The binder covers a patch of a bacterial phage tail collar domain-containing protein, where a short helical stretch and nearby loops present aromatic, aliphatic and charged side chains.

Target: MEAYIGTIQLFAGNYAPKDWAFCDGKLLNIRGNEAIFSIIGTQYGGDGHTTFALPNLPNVGDTRYIFCMVGIYPPRE

Starting antibody Fv: VH: EVHLLESGGNLVQPGGSLRLSCAASGFTKNIKEMSWVRQAPGKGLEWVSGVFNDDTLKDYADAVKGRFTITRDNSKNTLYLQMNSLRAEDTAIYYCAKYGFIGTRLGLVSWGQGTLVTVSS VL: DIQMTQSPSSLSASVGDRVTITCQASQDIDSYTAWYQQKPGKAPELRIYDSTKLFTGVPSRFSGSGSGTDFTFTISSLQPEDIATYYCQQHDFVVLTFGPGTKVDIK

Computed backbone of the complex, before any changes:
Amino acid sequence: MEAYIGTIQLFAGNYAPKDWAFCDGKLLNIRGNEAIFSIIGTQYGGDGHTTFALPNLPNVGDTRYIFCMVGIYPPRE
Amino acid sequence: EVHLLESGGNLVQPGGSLRLSCAASGFTKNIKEMSWVRQAPGKGLEWVSGVFNDDTLKDYADAVKGRFTITRDNSKNTLYLQMNSLRAEDTAIYYCAKYGFIGTRLGLVSWGQGTLVTVSS
Amino acid sequence: DIQMTQSPSSLSASVGDRVTITCQASQDIDSYTAWYQQKPGKAPELRIYDSTKLFTGVPSRFSGSGSGTDFTFTISSLQPEDIATYYCQQHDFVVLTFGPGTKVDIK
């Protein structure tokens, strides 16, 4: 099942699935991640010139939030 | 399917001003990731300016910085290029183009037909 | 300010020939390169993105390769409809740079 880029879900595993990343506030290079940057910008951090950040979301019990890195580009409206 | 239509190309004298428009249609989404690319007669493609995201990022080729301004009106799905202090070397067909994303990568996936700007005395 | 060069500037080949065009960047651009085809009197059209990937609807005779600074565009069997000028292009975020183009004709 393919998700929209930027979809956030809770996940019970110890490592993020392929094409997903944990929402741990990691800085990412904008180059190579332009689609993600176009969706979330710097609202979670980064300098907006070379970097931006993923959301930093606390665990829910034994589960962690994952962020869809590769998927369908979400249409606007 | 995205359709892009440039307009506003004209003959102007050096030092003059002109505003180009690029109307987007056949698309349910905005014009956030768009670019202007020009091509002088008999020459290659030259990127002029682009906008990315919600206008948080925009940039210009060195040859046009300070003279050209890229703007957009999301309510009309239209991208603009305000060209001031025009010079003979700005003579070209001006294309607007839409960035597309496949996964996290991008390229110019849709192009308009172009509008001709001629700068001469 | 990345500079792009292309070689050759023009070529003529026969139908069925293998055609190869090269492009060089002035600095390492990883695989963030695209190739465009521009037929006479028409707007450019995307053919290859991310150095090696065919855009939707592009015939399989087109291919791309390379990373870093050196990139190659290949037409495995030239067809009459492939008469065009071909441009490589890199992006550094919102900024784009095109190569000077390679004109391809049929003998």

Numbering runs sequentially along each chain. Binder residues carry VH or VL, and all others belong to the target. At the start, VH F52 and VH F101 lie against the helix bearing E34, A35, F37 and S38. VL reaches the loop at I30, R31 and G32, while VH CDR-H1 faces R76.

Nothing here is measured: the structures are models, and every effect on binding is judged from how a structure predictor scores the interface. Each step is compared with the reference, the best design so far.

## Step 1: VH I31→K

VH I31, in CDR-H1, has no steady contact with the target. Predicted binding is reduced, and the swap is dropped. The variant cannot be placed with confidence. Isoleucine may support the loop from within, or lysine may sit poorly near R76.

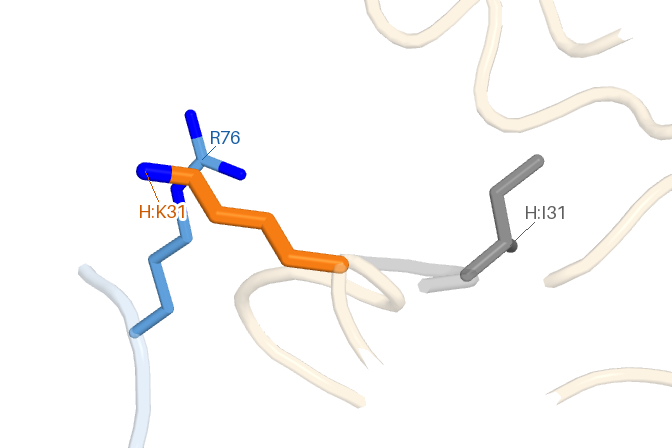
VH I31→K near R76, overlaid on the reference pose, with the old side chain gray, the new one orange and target residues blue. Each close-up shows one of several predicted models, with close polar atoms joined by dashes; the discussion ignores those that don't recur across predictions.

## Step 2: VH I31→K + VH T104→N + VL D92→E

VH I31 is off the interface, VH T104 in CDR-H3 hydrogen-bonds to the backbone of G32 and E34, and VL D92 in CDR-L3 grazes R31. The combination is inferior by the score and is set aside. No reliable pose emerges. VH I31→K could account for this alone, so the other swaps remain unjudged.

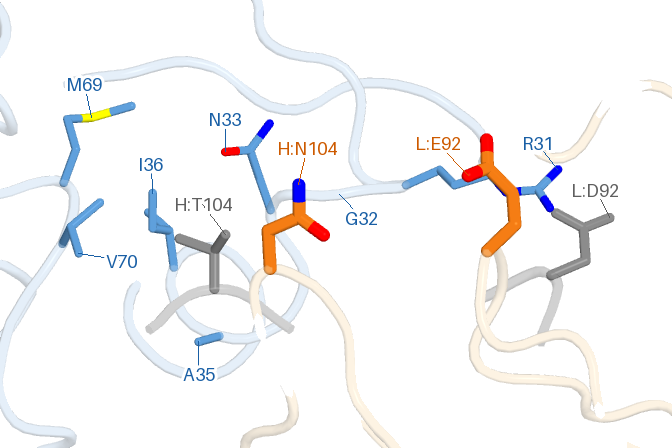
VH T104→N and VL D92→E overlaid on the reference pose, near R31, G32, M69 and V70.

## Step 3: VH T104→N

This time the threonine bonded to G32 and E34 is changed alone. The swap is predicted to stabilize the complex and enters the reference. VH N104 lies against I5 and V70 and hydrogen-bonds to the backbone of M69 and G71, while VL I29 loses its contact with R31. The amide probably reaches backbone groups that the shorter threonine cannot.

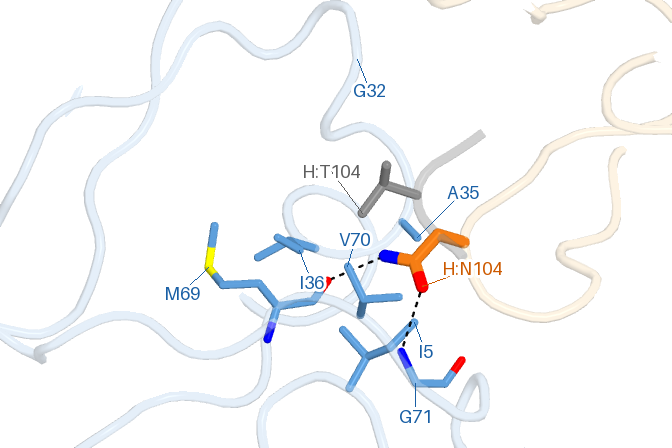
VH T104→N with I5, G32, M69, V70 and G71.

## Step 4: VH K32→Y + VH L106→M + VL Y32→F

In the reference, VH K32 brushes R76, VH L106 has no lasting contact, and VL Y32 in CDR-L1 rests on G32. Predicted binding is improved, and all three swaps are carried forward.

VH Y32 now lies against R76, VH M106 meets E34, and VL F32 covers both R31 and G32. VH R105 also gains a hydrogen bond to the G32 backbone. Replacing a positive charge beside arginine with an aromatic ring is plausibly helpful, but the credit cannot be divided among the swaps.

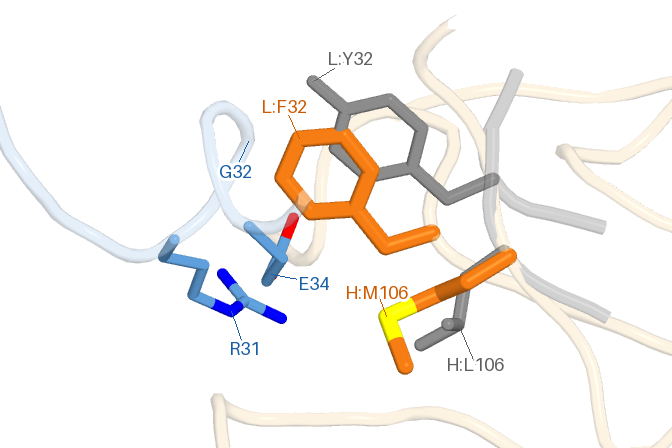
VL Y32→F and VH L106→M with R31, G32 and E34.

## Step 5: VH L57→I

VH L57, in CDR-H2, lightly touches F37 and G48. Predicted binding is essentially unchanged, so leucine stays. Isoleucine settles against F37, suggesting that either aliphatic shape serves at this edge.

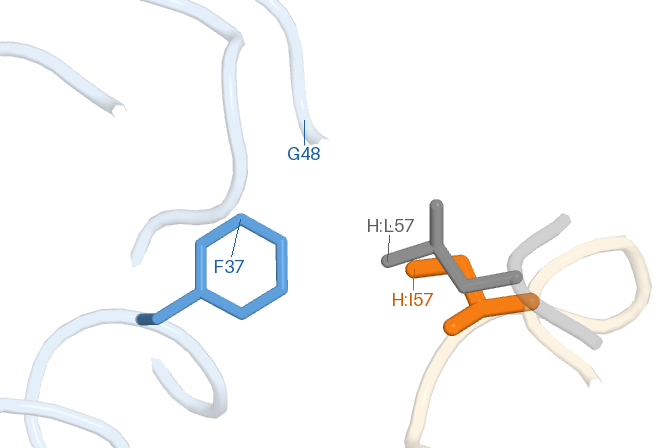
VH L57→I beside F37 and G48.

## Step 6: VH F101→L

The CDR-H3 ring of VH F101 sits among E34, A35, S38 and Y73. The swap is predicted to destabilize the complex severely and is discarded. The model finds no dependable pose. Leucine keeps the hydrophobicity but probably lacks the broad, flat face needed to span the helix and Y73.

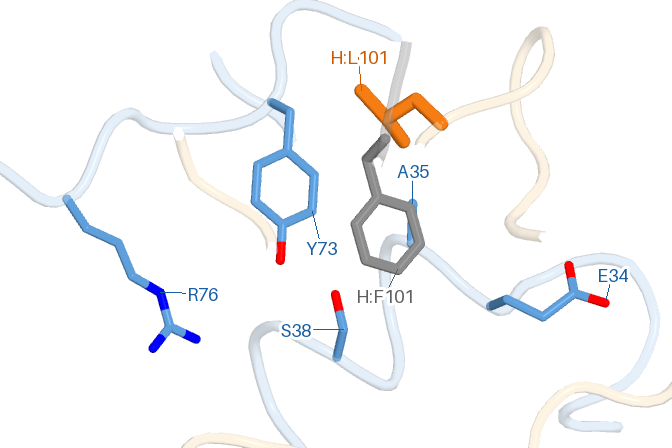
VH F101→L among E34, A35, S38, Y73 and R76.

## Step 7: VH G107→L

VH G107, in CDR-H3, makes no regular target contact. The variant is far inferior by the score, and glycine remains. Its docking is uncertain, and contacts offer no explanation. The loop may need glycine's backbone freedom or have no room for a side chain.

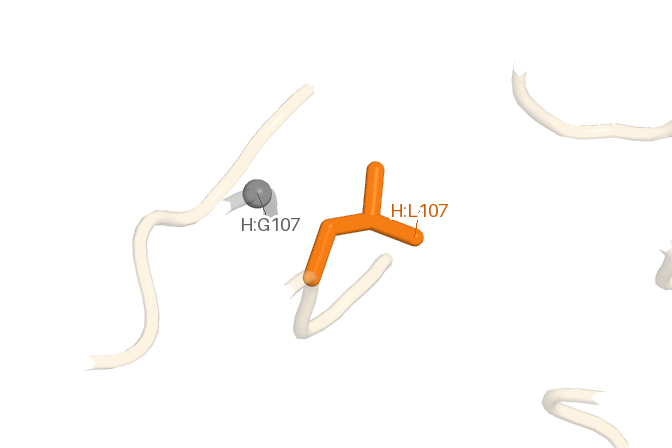
VH G107→L, with no target residue close enough to draw.

## Step 8: VH K29→F

VH K29, in CDR-H1, just reaches E77. Predicted binding is sharply reduced, leaving the reference as it is. No trustworthy pose results. Losing a positive charge near the acidic end of the target might matter, though so faint a contact hardly explains the size of the drop.

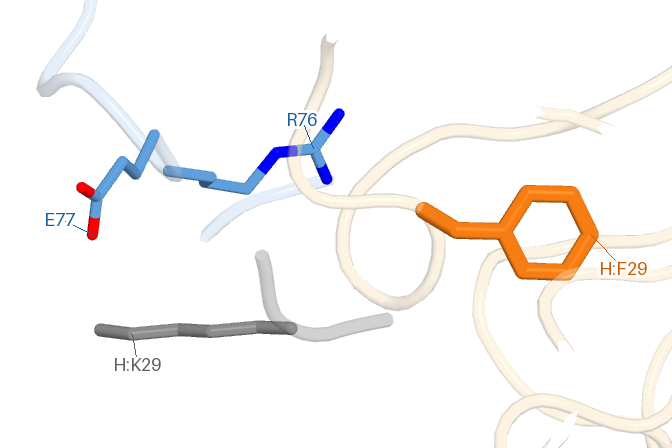
VH K29→F overlaid on the reference pose, near R76 and E77.

## Step 9: VH L57→I + VH F101→L + VL F93→G

VH L57 skims F37 and G48, VH F101 spans the helix and Y73, and VL F93 in CDR-L3 leans on I30 and F37. Together the swaps are predicted to destabilize the complex greatly, and none is kept. The pose is unresolved. Since VH F101→L does comparable damage alone, this says little about VL F93→G.

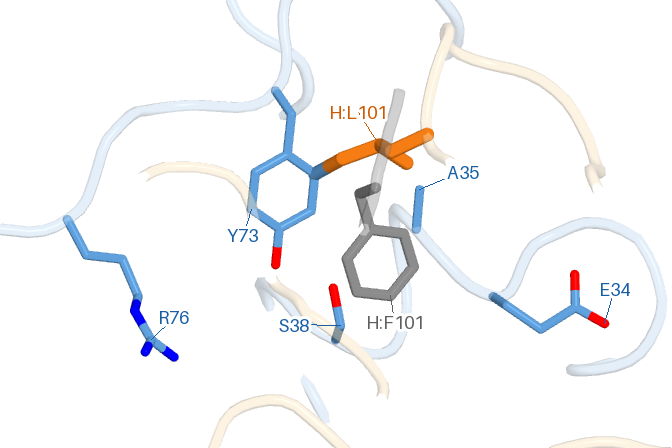
VH F101→L with E34, A35, S38, Y73 and R76.

## Step 10: VH K29→F + VH I31→K + VH L57→I

VH K29 grazes E77, VH I31 has no steady partner, and VH L57 brushes F37 and G48. This set is far inferior by the score and is dropped. The Fv has no convincing placement. The CDR-H1 swaps are the likely cause, as each is unfavorable alone while VH L57→I is neutral.

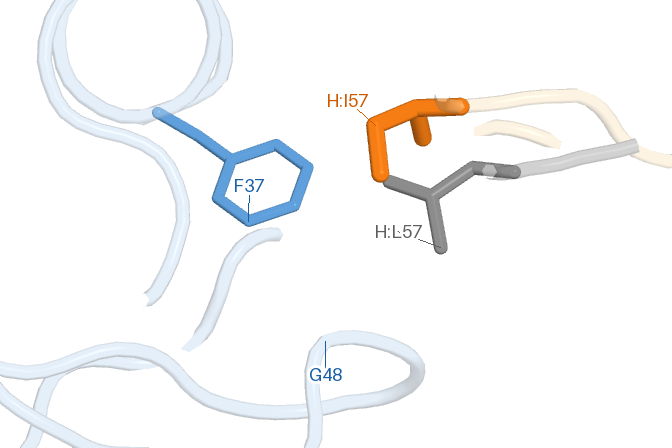
VH L57→I next to F37 and G48.

## Step 11: VH T28→V + VH E33→D + VH G103→S

In CDR-H1, VH T28 contacts E77 and VH E33 forms a salt bridge with R76. VH G103, in CDR-H3, lies close to I5, A35, G71 and Y73. Predicted binding is greatly reduced, and the reference holds.

With no reliable pose, the causes are conjecture. Valine lacks a hydroxyl for E77, aspartate may fall short of R76, and serine may crowd a tight space.

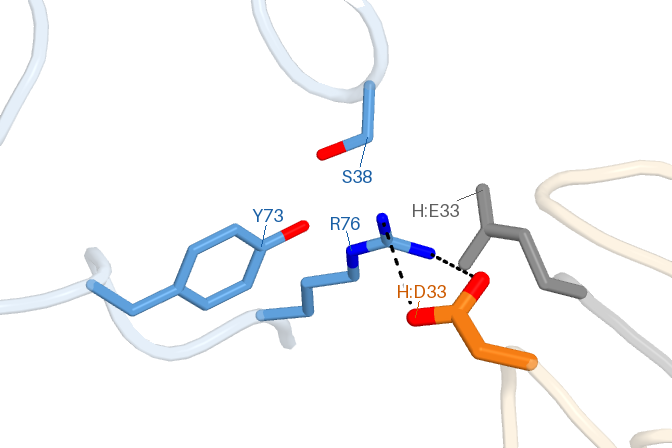
VH E33→D with S38, Y73 and R76.

## Step 12: VH N53→V

VH N53, in CDR-H2, makes glancing contact with F37 and S38. The swap leaves predicted binding about the same and is not adopted. Valine only brushes S38 and R76, so neither side chain seems to contribute much.

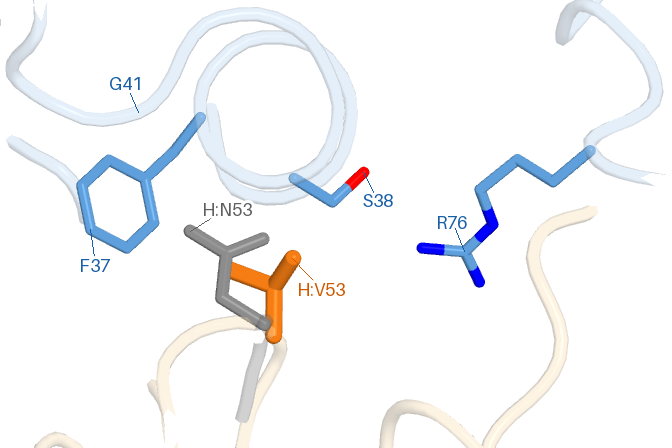
VH N53→V near F37, S38, G41 and R76.

## Step 13: VH N104→L

VH N104 rests on I5 and V70 and bonds to the M69 and G71 backbone. Leucine is predicted to destabilize the complex markedly, so asparagine stays. The variant cannot be docked confidently. Leucine is similar in size but has no side-chain hydrogen bonding, which suggests that this site needs a polar group, as threonine and asparagine both provide.

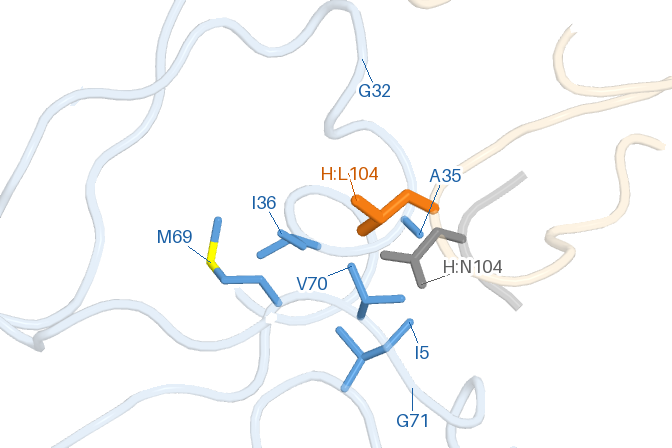
VH N104→L with I5, M69, V70 and G71.

## Step 14: VH F101→M

The ring that contacts E34, A35, S38 and Y73 gives way to a flexible chain. The result is far inferior by the score and is not retained.

Methionine keeps only A35 and Y73, and the pose shifts. VH E33 loses its salt bridge to R76, and VH F52 leaves F37 and S38. New contacts from VH N30 to R76, VH I31 to Y73 and VH E33 to S38 do not compensate. The ring appears to position its neighbors as well as fill its own site.

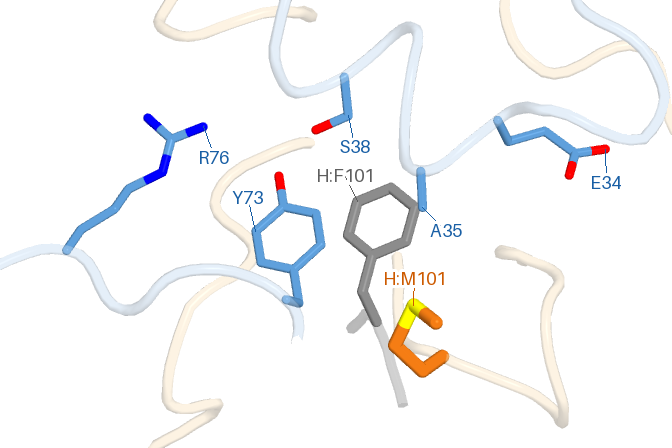
VH F101→M among E34, A35, S38, Y73 and R76.

## Step 15: VL F32→G

VL F32 covers R31 and G32. Predicted binding is strongly reduced, and phenylalanine is kept. No credible pose remains. Tyrosine and phenylalanine both offer this loop a flat face, which glycine presumably cannot replace.

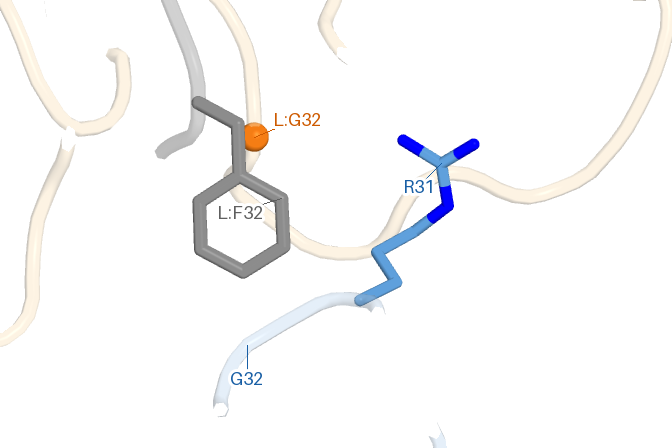
VL F32→G opposite R31 and G32.

## Step 16: VH F52→Y + VH L57→F + VH F101→Q

VH F52 in CDR-H2 lies on F37 and S38, VH L57 grazes F37 and G48, and VH F101 bridges the helix and Y73. The trio is predicted to destabilize the complex heavily and is discarded. Its placement is uncertain. Losing the VH F101 ring would fit earlier results, but the CDR-H2 swaps may contribute too.

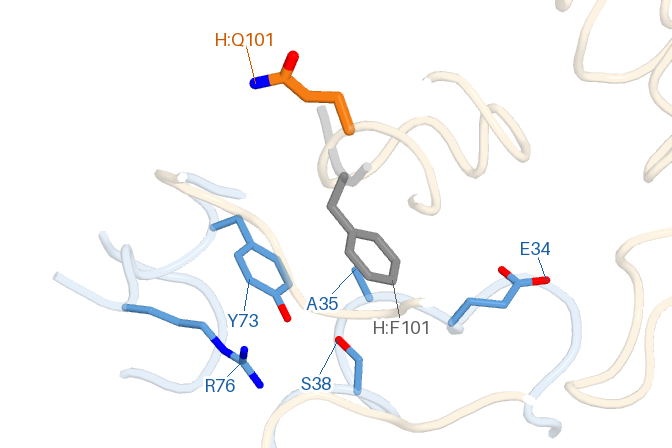
VH F101→Q with E34, A35, S38, Y73 and R76.

## Step 17: VL F93→G

VL F93, which leans on I30 and F37, is now changed alone. The variant is superior by the score and becomes the reference. The ring's contacts give way to a hydrogen bond from the VL G93 backbone to E34. Removing bulk probably lets CDR-L3 approach the glutamate. The drop in step 9 therefore likely comes from VH F101→L.

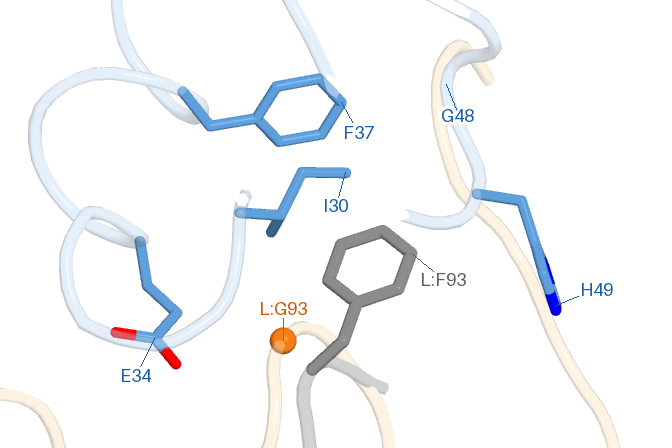
VL F93→G with I30, E34, F37, G48 and H49.

## Step 18: VH F101→L

With VL G93 in place, VH F101 still contacts E34, A35, S38 and Y73. Predicted binding is again much reduced, and the ring stays.

Leucine holds only Y73 in a shifted pose. VH F52 loses E34, and VH N104 loses I5 and its bond to G71. VH R105 gains contact with G32 and a salt bridge to E34, and VH D59 bonds to H49, but these apparently cannot replace the ring's fit.

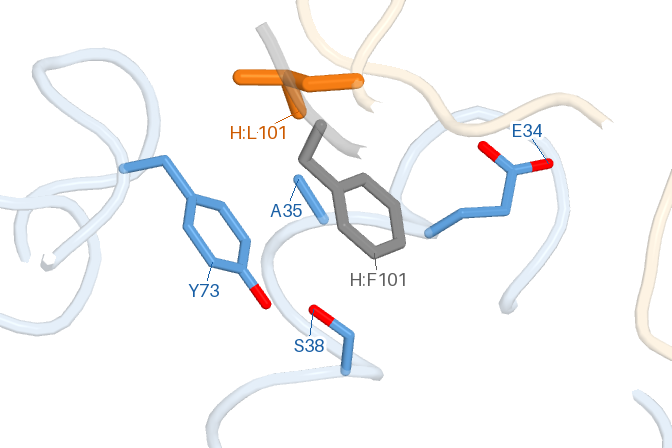
VH F101→L beside E34, A35, S38 and Y73.

## The resulting design

The best design is the reference from step 17, carrying VH K32→Y + VH T104→N + VH L106→M + VL Y32→F + VL F93→G. It is far superior to the start by the score, with a confidently modelled interface.

Final sequence: VH: EVHLLESGGNLVQPGGSLRLSCAASGFTKNIYEMSWVRQAPGKGLEWVSGVFNDDTLKDYADAVKGRFTITRDNSKNTLYLQMNSLRAEDTAIYYCAKYGFIGNRMGLVSWGQGTLVTVSS VL: DIQMTQSPSSLSASVGDRVTITCQASQDIDSFTAWYQQKPGKAPELRIYDSTKLFTGVPSRFSGSGSGTDFTFTISSLQPEDIATYYCQQHDGVVLTFGPGTKVDIK

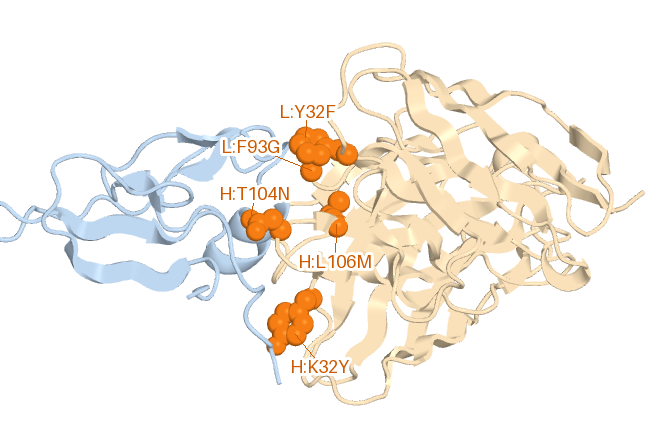
The final complex, with the target pale blue, the binder pale orange and side chains that differ from the start as orange spheres.

## What this target wants

The predictions favor phenylalanine at VH 101, spanning the helix and Y73, with VH F52 alongside on E34, F37 and S38. They favor a small amide at VH 104 for the M69 and G71 backbone, an aromatic at VL 32 over R31 and G32, and glycine at VL 93, whose backbone bonds to E34.

The best model also pairs the target's arginines with acids, VH E33 with R76 and VL D92 with R31. VH Y32 lies against R76 and VH M106 against E34, though none of these four is tested alone. VH 53 and VH 57 tolerate the aliphatic swaps tried, without gain.

The predictions disfavor leucine or methionine at VH 101, leucine at VH 104 and glycine at VL 32. They also argue against VH K29→F, VH I31→K and VH G107→L: a residue that makes little or no contact with the target is not necessarily free to change.